# Variants against the RelE toxin: a leucine-rich patch beside a charged strand

The target was RelE, a bacterial toxin that cuts messenger RNA on the ribosome. The site posed a mixed chemical problem. Oily leucine and isoleucine side chains lay close to lysines and arginines, two glutamates sat on a neighboring helix, and strand backbone was open to hydrogen bonding. A binder therefore had to offer grease, charge and backbone pairing within a small area.

The binder was an antibody Fv, a heavy-chain and a light-chain variable domain. Every structure and every outcome here was computed by a prediction model; none has been tested at the bench.

Target sequence: MSYDLILTDNFKKEAKKLLKKYASLKLELAELGELLQENPTLGISLGNGVFKIRLAVASKNKGKSGGMRILYLVRIINQKIYLFSIFDKSEKESISAKDITEILKMKTFYNTKPTSKS

Starting binder, heavy-chain then light-chain: VH: QVQLQQSGPGLVKPSQTLSLTCGISGDSVSSSYSAWNWLRQSPSRGLEWLGRTYYIYGWSNDYAVSMKSRITINPDTSRNQFSLQLNSVTPEDTAVYYCARSRRLGPLEYPLYIDVWGRGTLVTVSS VL: QSVLTQPPSASGTPGQRVTISCSGSSSNSGYGQVNWYQQVPGKPPKLLIYYNNKRPSGVSDRFSGSKSGTSASLAISGLQSEDEADYYCEAFEDGDDADVFGGGTKLTVL

Predicted starting complex, target first:
């Protein structure tokens, strides 16, 4: 069973900055994409189908409180994974429940046209 | 197939340091697909994770909050093993101690599950 | 404070289905996927279920796992006397970088 991986506009915006800063990040993101498509619930559950992944980045100094954090939403009904945020833990301690709630209001998650609904 | 061989004394006096070693065959202590754990088990505490060491773009350790002040876990790449030192032991540290391998996937910063366990070493802390 | 709560005991008769629950309590960090371990007396624990519901090679399909919200469950169908053991759930806890184990469930086959 394979899920479709979708990058939101917010994820693309945040990732662009980090890809310029960390040369290896493109490879780690590609590997993560493959893992998530095979096992969408691999991450740490934050509730409501939202997950967090802790990503190690080769071009980043390990002594800086770890690597990147990626937030994603799994929609089982249409087998979609939405990567919606990425941030460097050394620059942002965490993401608030309010921020997650605001991101989850984005129409991208609700306007998908699946072939069936259940 | 991966096997873990534990060694170390079974009796330690209070206030001394508990030291155990876990030898690895069939894998490397520096493998980026593995993390190397110590756990213990007693009737009063059940199964308790103590800490881990692992190599992903450098060596890292994670320790249980309750153990951080007393515990050290070190890899030894030349001998392909890893060790546990637990300082200032009391009779409440009496337990069966296990070394164990966790699997890691690709670039993930945390292990996912434990798939190989050592046979266990009973360590008694008594005068 | 991170806690995985299991019932201390469970029982069933041969041929029956038994479930063992595992409930997570973590303030703001969340848990990773739930793993289950079987421990027969006198032996080390053995991986039974990983990634909430996956079976490693060599584990009977009588064992299955599930997770819904903060609650996970291990199910054992066709209960056999050899299933009498202690069962532990485990998950990674993100806030402390720790593996957290449930208190264990002693399964008795009547």
């Amino acid at each position: 069973m394979s899920y479709d991986l979708i990058l939101t506009d917010n994820f693309k915006k945040e990732a662009k900055k980090l890809l310029k800063k960390y040369a290896s990040l493109k490879l780690e993101l590609a590997e993560l994409g493959e893992l998530l498509q095979e096992n969408p619930t691999l991450g740490i559950s934050l509730g409501n189908g939202v997950f967090k992944i802790r990503l190690a980045v080769a071009s980043k100094n390990k002594g800086k409180s770890g690597g990147m954090r990626i937030l994603y939403l799994v929609r089982i009904i249409n087998q979609k994974i939405y990567l919606f945020s990425i941030f460097d833990k050394s620059e942002k301690e965490s993401i608030s429940a309010k921020d997650i709630t605001e991101i989850l209001k984005m129409k991208t998650f609700y306007n998908t046209k699946p072939t069936s609904k259940s | 197939q991966v096997q873990l061989q534990q060694s170390g004394p079974g009796l330690v006096k209070p206030s001394q340091t508990l030291s155990l070693t876990c030898g690895i065959s069939g894998d490397s202590v520096s493998s980026s697909y593995s993390a190397w754990n110590w756990l213990r088990q007693s009737p009063s505490r059940g199964l308790e994770w103590l800490g881990r060491t692992y190599y992903i773009y450098g060596w890292s350790n994670d320790y249980a909050v309750s153990m951080k002040s007393r515990i050290t876990i070190n890899p030894d790449t030349s001998r392909n093993q890893f060790s546990l030192q637990l300082n200032s032991v009391t009779p409440e540290d009496t337990a069966v101690y296990y070394c164990a391998r966790s699997r890691r996937l690709g670039p993930l910063e945390y292990p996912l599950y434990i798939d190989v366990w050592g046979r266990g070493t009973l360590v008694t802390v008594s005068s | 404070q991170s806690v995985l709560t299991q019932p201390p005991s469970a029982s069933g008769t041969p041929g029956q289905r038994v479930t063992i629950s595992c409930s997570g309590s973590s303030s703001n960090s969340g848990y990773g996927q739930v793993n289950w371990y079987q421990q027969v007396p006198g032996k080390p624990p053995k991986l039974l279920i990983y990634y909430n519901n996956k079976r490693p090679s060599g584990v009977s399909d009588r064992f299955s796992g599930s997770k819904s919200g903060t609650s996970a469950s291990l199910a054992i169908s066709g209960l056999q006397s050899e299933d009498e053991a202690d069962y532990y759930c485990e998950a990674f806890e993100d806030g402390d970088d720790a593996d957290v184990f449930g208190g264990g469930t002693k399964l008795t086959v009547l």

Residues are numbered sequentially along each chain. In the starting model, heavy-chain L105 and L108 lay against target leucines, heavy-chain E109 paired with the R54 strand, and light-chain D94 and D97 faced the basic residues K52 and R54. This was the first template.

## Heavy-chain H3 between the helix and the strand

The first variant carried one heavy-chain mutation, P107N, in H3. It seems that this variant would bind the target more strongly than the template, by prediction. P107 had rested against target E28, E31 and L55, and its backbone paired with that of A56. N107 kept the backbone pair and touched L55 and A56, but left both glutamates. The contacts alone do not explain the gain; possibly a polar side chain suited this partly polar edge. N107 entered the template.

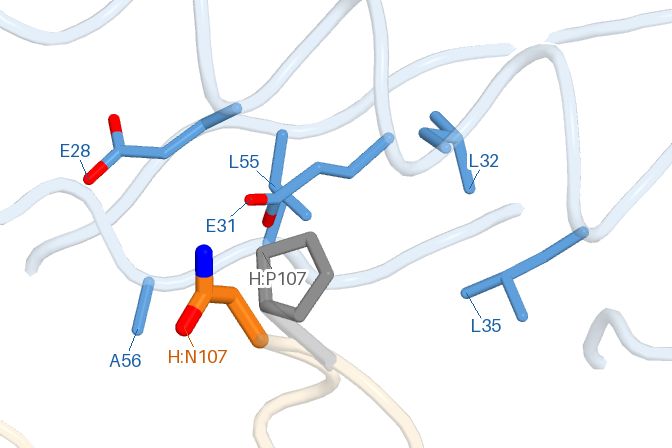
Close-up of heavy-chain P107N near target E28, E31, L32, L35, L55 and A56, with the old side chain gray, the new one orange and the target's residues blue. Each close-up shows one of several predicted models, with close polar atoms joined by dashes; the text goes by what most predictions agree on, which may be fewer bonds.

The next variant combined heavy-chain G106Y and L108H with light-chain Y31F in L1. Looking at these three mutations, the predicted binding verdict was unfavorable. Y106 gained contact with target L35, but H108 gave up the packing of L108 against L42 and I53, only grazing I53 and R54. F31 lost the backbone pair that Y31 had made with S45, and heavy-chain E109 lost its backbone pair with R54. Histidine is more polar than leucine, which may have suited the oily surface poorly, though the three changes cannot be separated. The template stayed as it was.

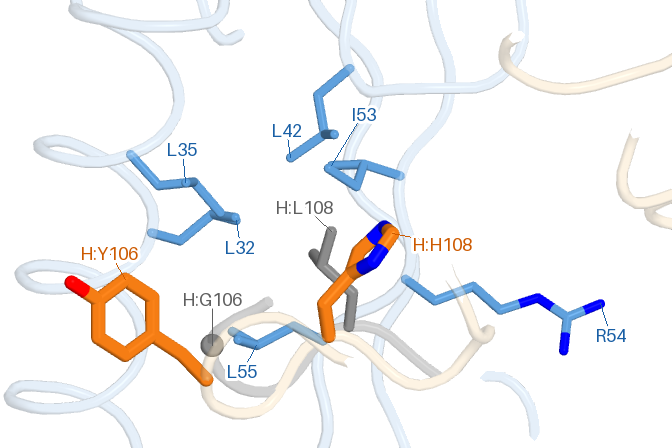
Close-up of heavy-chain L108H and G106Y near target L32, L35, L42, I53, R54 and L55.

Another variant joined heavy-chain N107P and Y110H, both in H3, with light-chain Q33P in L1. I'd call the trio a predicted winner for binding the target. P107 returned to E28, E31 and L55 and kept its backbone pair with A56. Y110 had bonded to the backbone of L42 and packed against I44 and R54; H110 kept only R54. Q33 had bonded to the backbone of T41, whereas P33 simply lay against L42. Elsewhere, heavy-chain S60 and D62 both reached K64. That new polar and charged contact may have helped, but no single mutation can be credited. P107, H110 and P33 all entered the template.

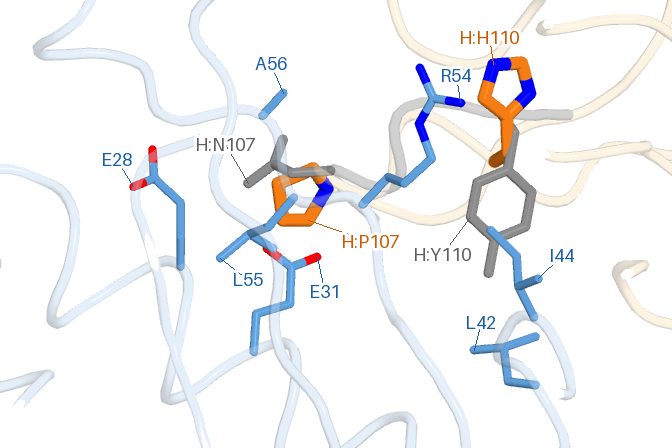
Close-up of heavy-chain N107P and Y110H near target E28, E31, L42, I44, R54, L55 and A56.

## Acidic side chains facing R54 and K64

Four mutations came together next: heavy-chain Y57S in H2 and E109Q in H3, with light-chain Y31T in L1 and D97E in L3. The binder with this set should bind the target far less avidly than the template, according to the model. S57 bonded to the backbone of A58 and K60 but lost the packing of Y57 on A56, V57 and A58. Q109 kept its backbone pair with R54, T31 kept its pair with S45, and E97 kept the salt bridge to R54 but not the one to K64. The smaller serine and the uncharged glutamine may each have cost something; the bundle does not say which mattered. The template was unchanged.

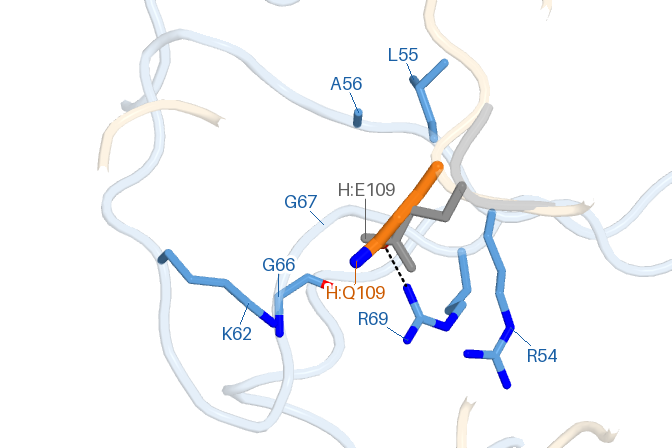
Close-up of heavy-chain E109Q near target R54, L55, A56, K62, G66, G67 and R69.

Light-chain D97N, in L3, was then tested alone. Should the binder carry D97N, its affinity for the target was predicted to fall. D97 had formed salt bridges with both R54 and K64; N97 kept only a hydrogen bond to R54. Heavy-chain Y57 regained a bond to E28, yet heavy-chain S60 and D62 lost K64. Asparagine carries no charge, so a weaker attraction to these basic residues is the likely reason. D97 remained in the template.

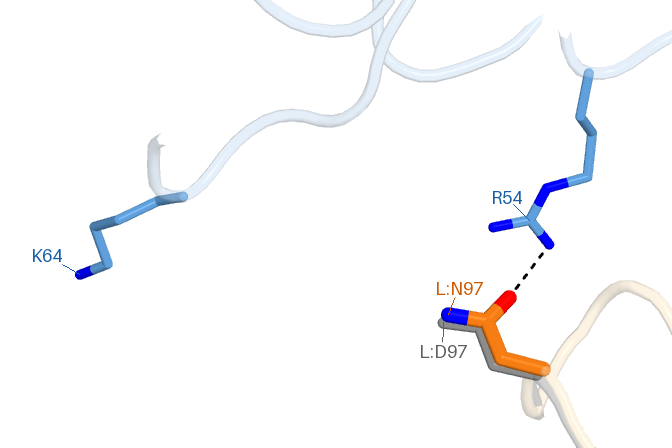
Close-up of light-chain D97N near target R54 and K64.

The following variant held heavy-chain I56L and S60N, both in H2, with light-chain Y31R in L1 and N52D in L2. In the presence of these four mutations, predicted binding to the target appeared diminished. L56 still covered A56, and R31 still paired through its backbone with S45. N60, however, lost the bond that S60 had made to the backbone of K64, and D52 had no steady contact. Light-chain D97 also lost K64 while R54 remained. The weaker hold on K64 may have contributed, but the mutations were not isolated. None was carried forward.

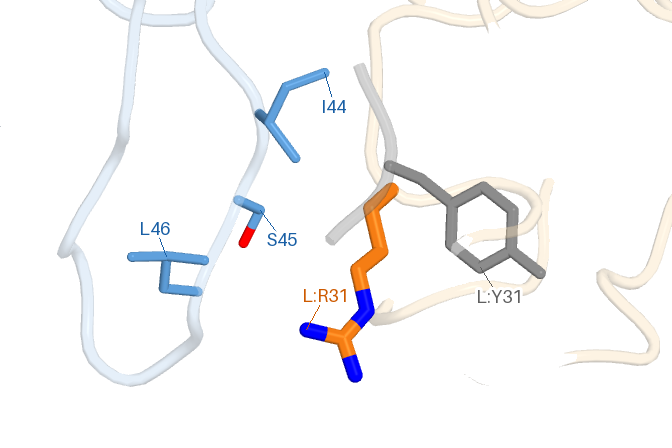
Close-up of light-chain Y31R near target I44, S45 and L46.

Position 97 came up again as light-chain D97S, a single mutation. It seems that this variant would bind the target far less strongly than the template. The model could not place it reliably against the target, so there were no new contacts to read. What is certain is that serine is shorter than aspartate and uncharged, which probably removed the attraction D97 had offered to R54 and K64. The template kept D97.

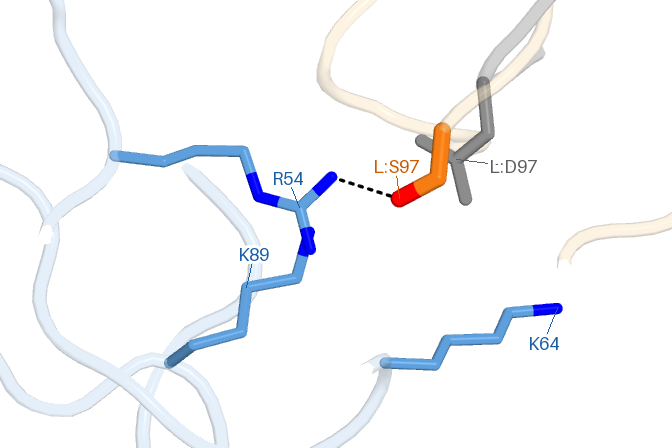
Close-up of light-chain D97S near target R54, K64 and K89.

## The L42 patch and its neighbors

Heavy-chain P111T, in H3, was a single mutation. Looking at P111T, the predicted binding verdict was unfavorable. P111 had packed against target L42, and T111 made only marginal contact there. Heavy-chain L108 reached L32 and H110 touched G43 and I44, but heavy-chain S60 and D62 and light-chain D97 all lost K64. Threonine's polar hydroxyl may have made it a poorer partner for leucine in this setting. P111 stayed.

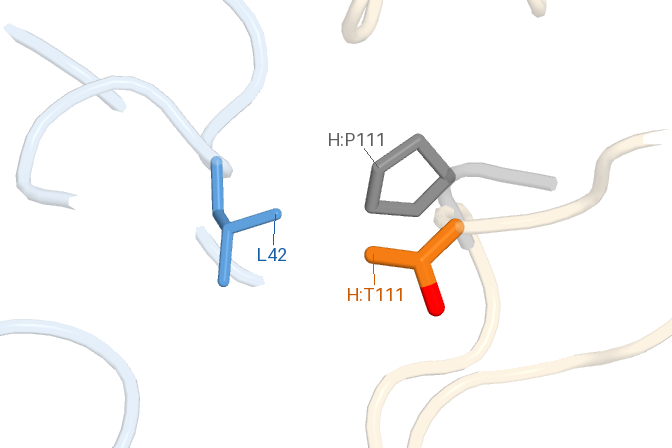
Close-up of heavy-chain P111T near target L42.

A mixed variant followed, with heavy-chain S102G and H110Y in H3 and light-chain N28D and P33Q in L1. I'd call this combination a clear predicted loser for binding the target, far behind the template. Neither position 102 nor 28 had steady target contact before or after. Y110 packed against I44 as well as R54, and Q33 bonded to the backbone of T41 where P33 had lain on L42. Light-chain Y51 lost L42, and both heavy-chain contacts to K64 disappeared. The local gains at 110 and 33 do not explain so large a drop. The template did not change.

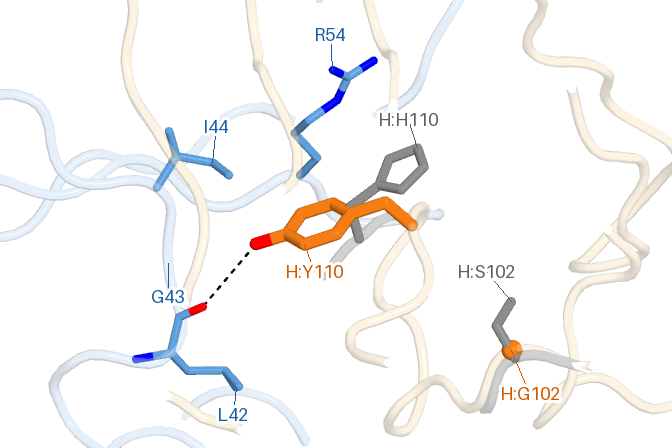
Close-up of heavy-chain H110Y and S102G near target L42, G43, I44 and R54.

Light-chain Y51R, in L2, was tested alone. The binder with Y51R should bind the target about as avidly as the template, by prediction. Y51 had packed on L42; R51 did the same and added a hydrogen bond to N39. Heavy-chain E109 gained a salt bridge with R69, while heavy-chain S60 lost K64 and P111 lost L42. Gains and losses may have offset one another. Y51 was retained.

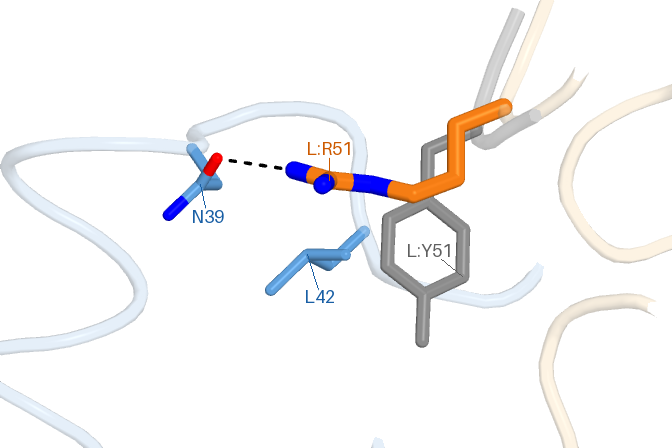
Close-up of light-chain Y51R near target N39 and L42.

Heavy-chain L108E put an acid in the middle of H3. Should the binder carry L108E, its affinity for the target was predicted to fall sharply. L108 had packed against L35, L42 and I53. With E108 the model gave no dependable placement, so its contacts cannot be described. A charged side chain is poorly matched to those three oily residues, which is the probable reason. L108 stayed.

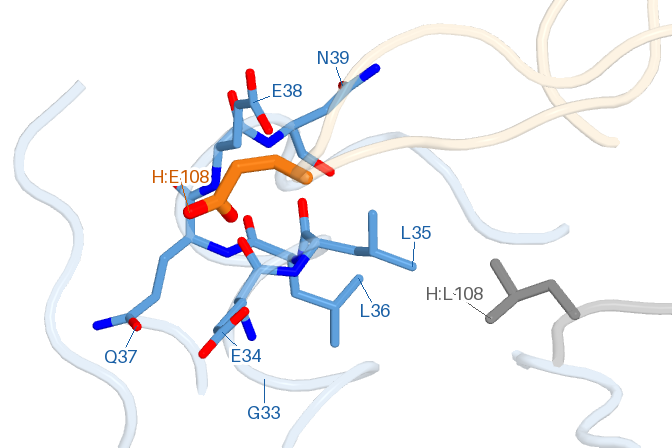
Close-up of heavy-chain L108E, laid onto the earlier design's pose, near target G33, E34, L35, L36, Q37, E38 and N39.

## H3 and light-chain L1 along the strands

The next variant combined heavy-chain P107N and P111T with light-chain G30N in L1 and N52D in L2. In the presence of all four, predicted binding to the target appeared enhanced. N107 kept the backbone pair with A56 but left E28, E31 and L55, and T111 again only skimmed L42. N30 bonded to the backbone of S45 and packed on L46, where G30 had made slight contact. D52 stayed at the margin near T41. Heavy-chain H110 also bonded to the backbone of L42. The added polar side chain at 30 may have helped, but the credit is shared. All four mutations entered the template.

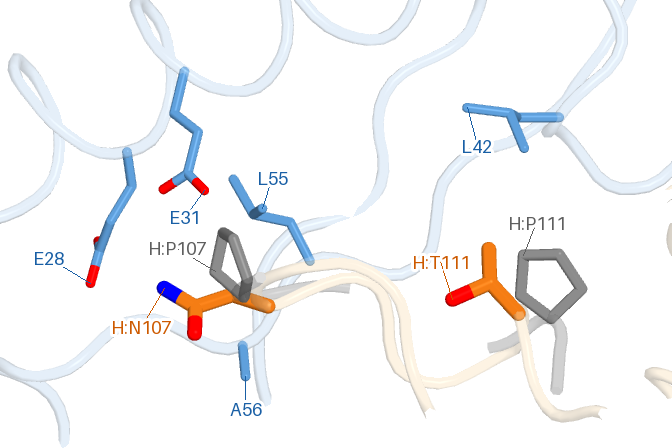
Close-up of heavy-chain P107N and P111T near target E28, E31, L42, L55 and A56.

Heavy-chain L108I then changed only the shape of an oily side chain. It seems that this variant would bind the target about as strongly as the template. L108 had covered L32, L35, L42 and I53; I108 kept L32 and I53. Isoleucine is equally hydrophobic, which may be why the predicted cost of the lost contacts was negligible. L108 was retained.

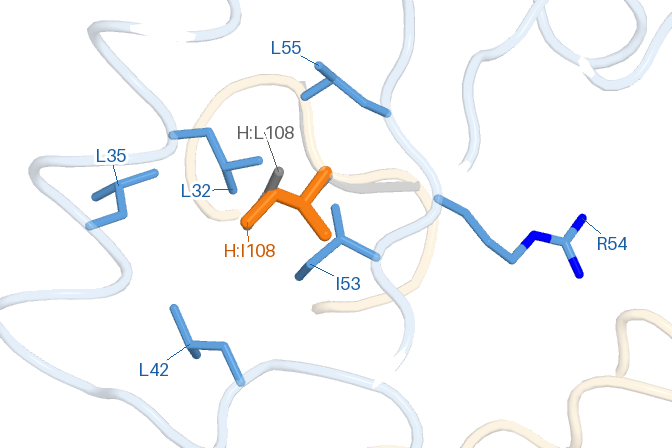
Close-up of heavy-chain L108I near target L32, L35, L42, I53, R54 and L55.

Three mutations followed: heavy-chain S60T in H2, heavy-chain L105V in H3 and light-chain N30H in L1. Looking at them together, the predicted binding verdict was neutral. T60 gained contact with K64, V105 still covered L35 and L42, and H30 still bonded to the backbone of S45 and packed on L46. Each substitute broadly resembled the residue it replaced in polarity, which may explain the even result. The template stayed.

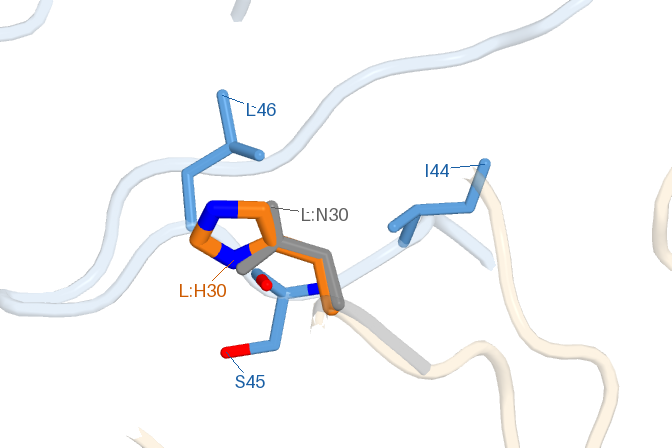
Close-up of light-chain N30H near target I44, S45 and L46.

Heavy-chain N107P and H110Y were next combined with light-chain N30G. I'd call this trio a strong predicted loser for binding the target. P107 regained E28, E31 and L55. Y110, however, kept only R54, where H110 had bonded to the backbone of L42 and R54 and packed on G43, I44 and I53. G30 lost its bond to S45, and heavy-chain E109 lost its salt bridge with R54. Fewer polar contacts may account for part of the drop, without showing which mutation drove it. None was kept.

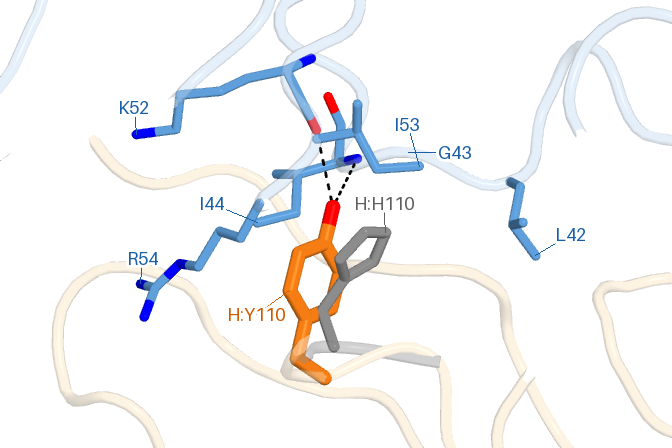
Close-up of heavy-chain H110Y near target L42, G43, I44, K52, I53 and R54.

Light-chain F92W, in L3, was a single mutation. The binder with F92W should bind the target less avidly than the template, by prediction. F92 had packed on I44 and R54; W92 only brushed I44. Heavy-chain H110 also lost its bond to the backbone of L42. Tryptophan's greater bulk may have fitted this spot poorly. F92 stayed.

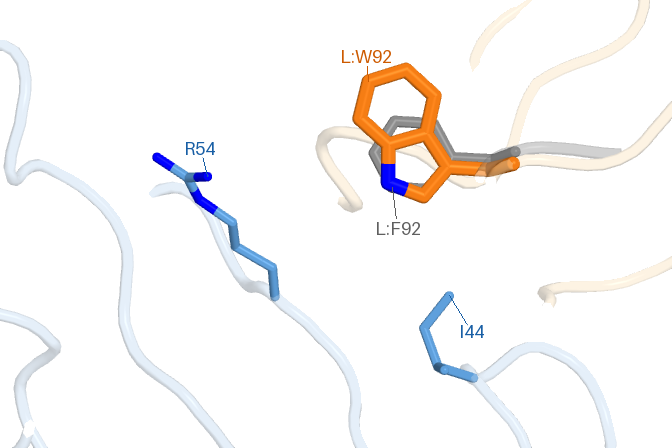
Close-up of light-chain F92W near target I44 and R54.

The overall best was therefore the variant that had brought in N107, T111, N30 and D52 on top of H110 and P33. It was predicted to bind far more strongly than the starting binder.

Final binder, heavy-chain then light-chain: VH: QVQLQQSGPGLVKPSQTLSLTCGISGDSVSSSYSAWNWLRQSPSRGLEWLGRTYYIYGWSNDYAVSMKSRITINPDTSRNQFSLQLNSVTPEDTAVYYCARSRRLGNLEHTLYIDVWGRGTLVTVSS VL: QSVLTQPPSASGTPGQRVTISCSGSSSNSNYGPVNWYQQVPGKPPKLLIYYDNKRPSGVSDRFSGSKSGTSASLAISGLQSEDEADYYCEAFEDGDDADVFGGGTKLTVL

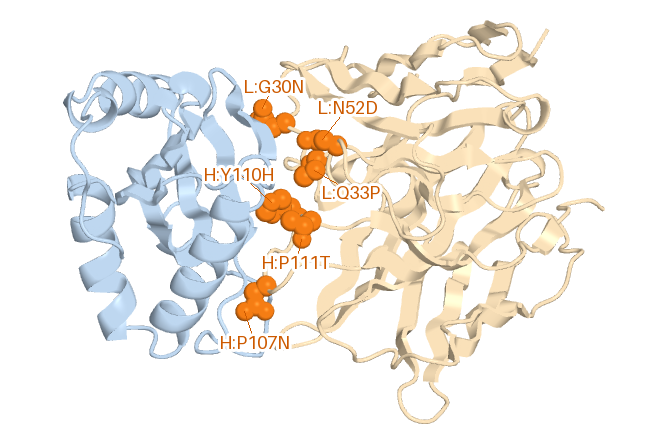
The whole final complex, with the target pale blue, the binder pale orange and the side chains that differ from the start shown as orange spheres.

## What this target wants from a binder

The predictions favor an oily side chain at heavy-chain 108, facing L32, L35, L42 and I53. Leucine and isoleucine were about equal, glutamate was far worse, and histidine appeared only in a weaker combination. Nearby, heavy-chain L105 supplies more grease, and valine there was tolerated in a neutral combination.

They favor a negative charge at light-chain 97, facing R54. Asparagine was worse and serine far worse, each tested alone; glutamate remains unresolved because it came with other changes. Light-chain D94 and heavy-chain E109 add acidity near the same arginine.

At light-chain 92, phenylalanine was preferred to tryptophan. At light-chain 51, tyrosine and arginine did equally well. At light-chain 30, a polar side chain able to reach the S45 backbone looks useful, though it was never tested alone.

Some positions depend on their surroundings. Asparagine at heavy-chain 107 helped alone, yet proline also appeared in one improved combination. Threonine at 111 hurt alone but belonged to the best design. Histidine at 110 accompanied gains and tyrosine accompanied losses, always with other changes. The clearest things to avoid are a charge at heavy-chain 108 and the loss of charge at light-chain 97.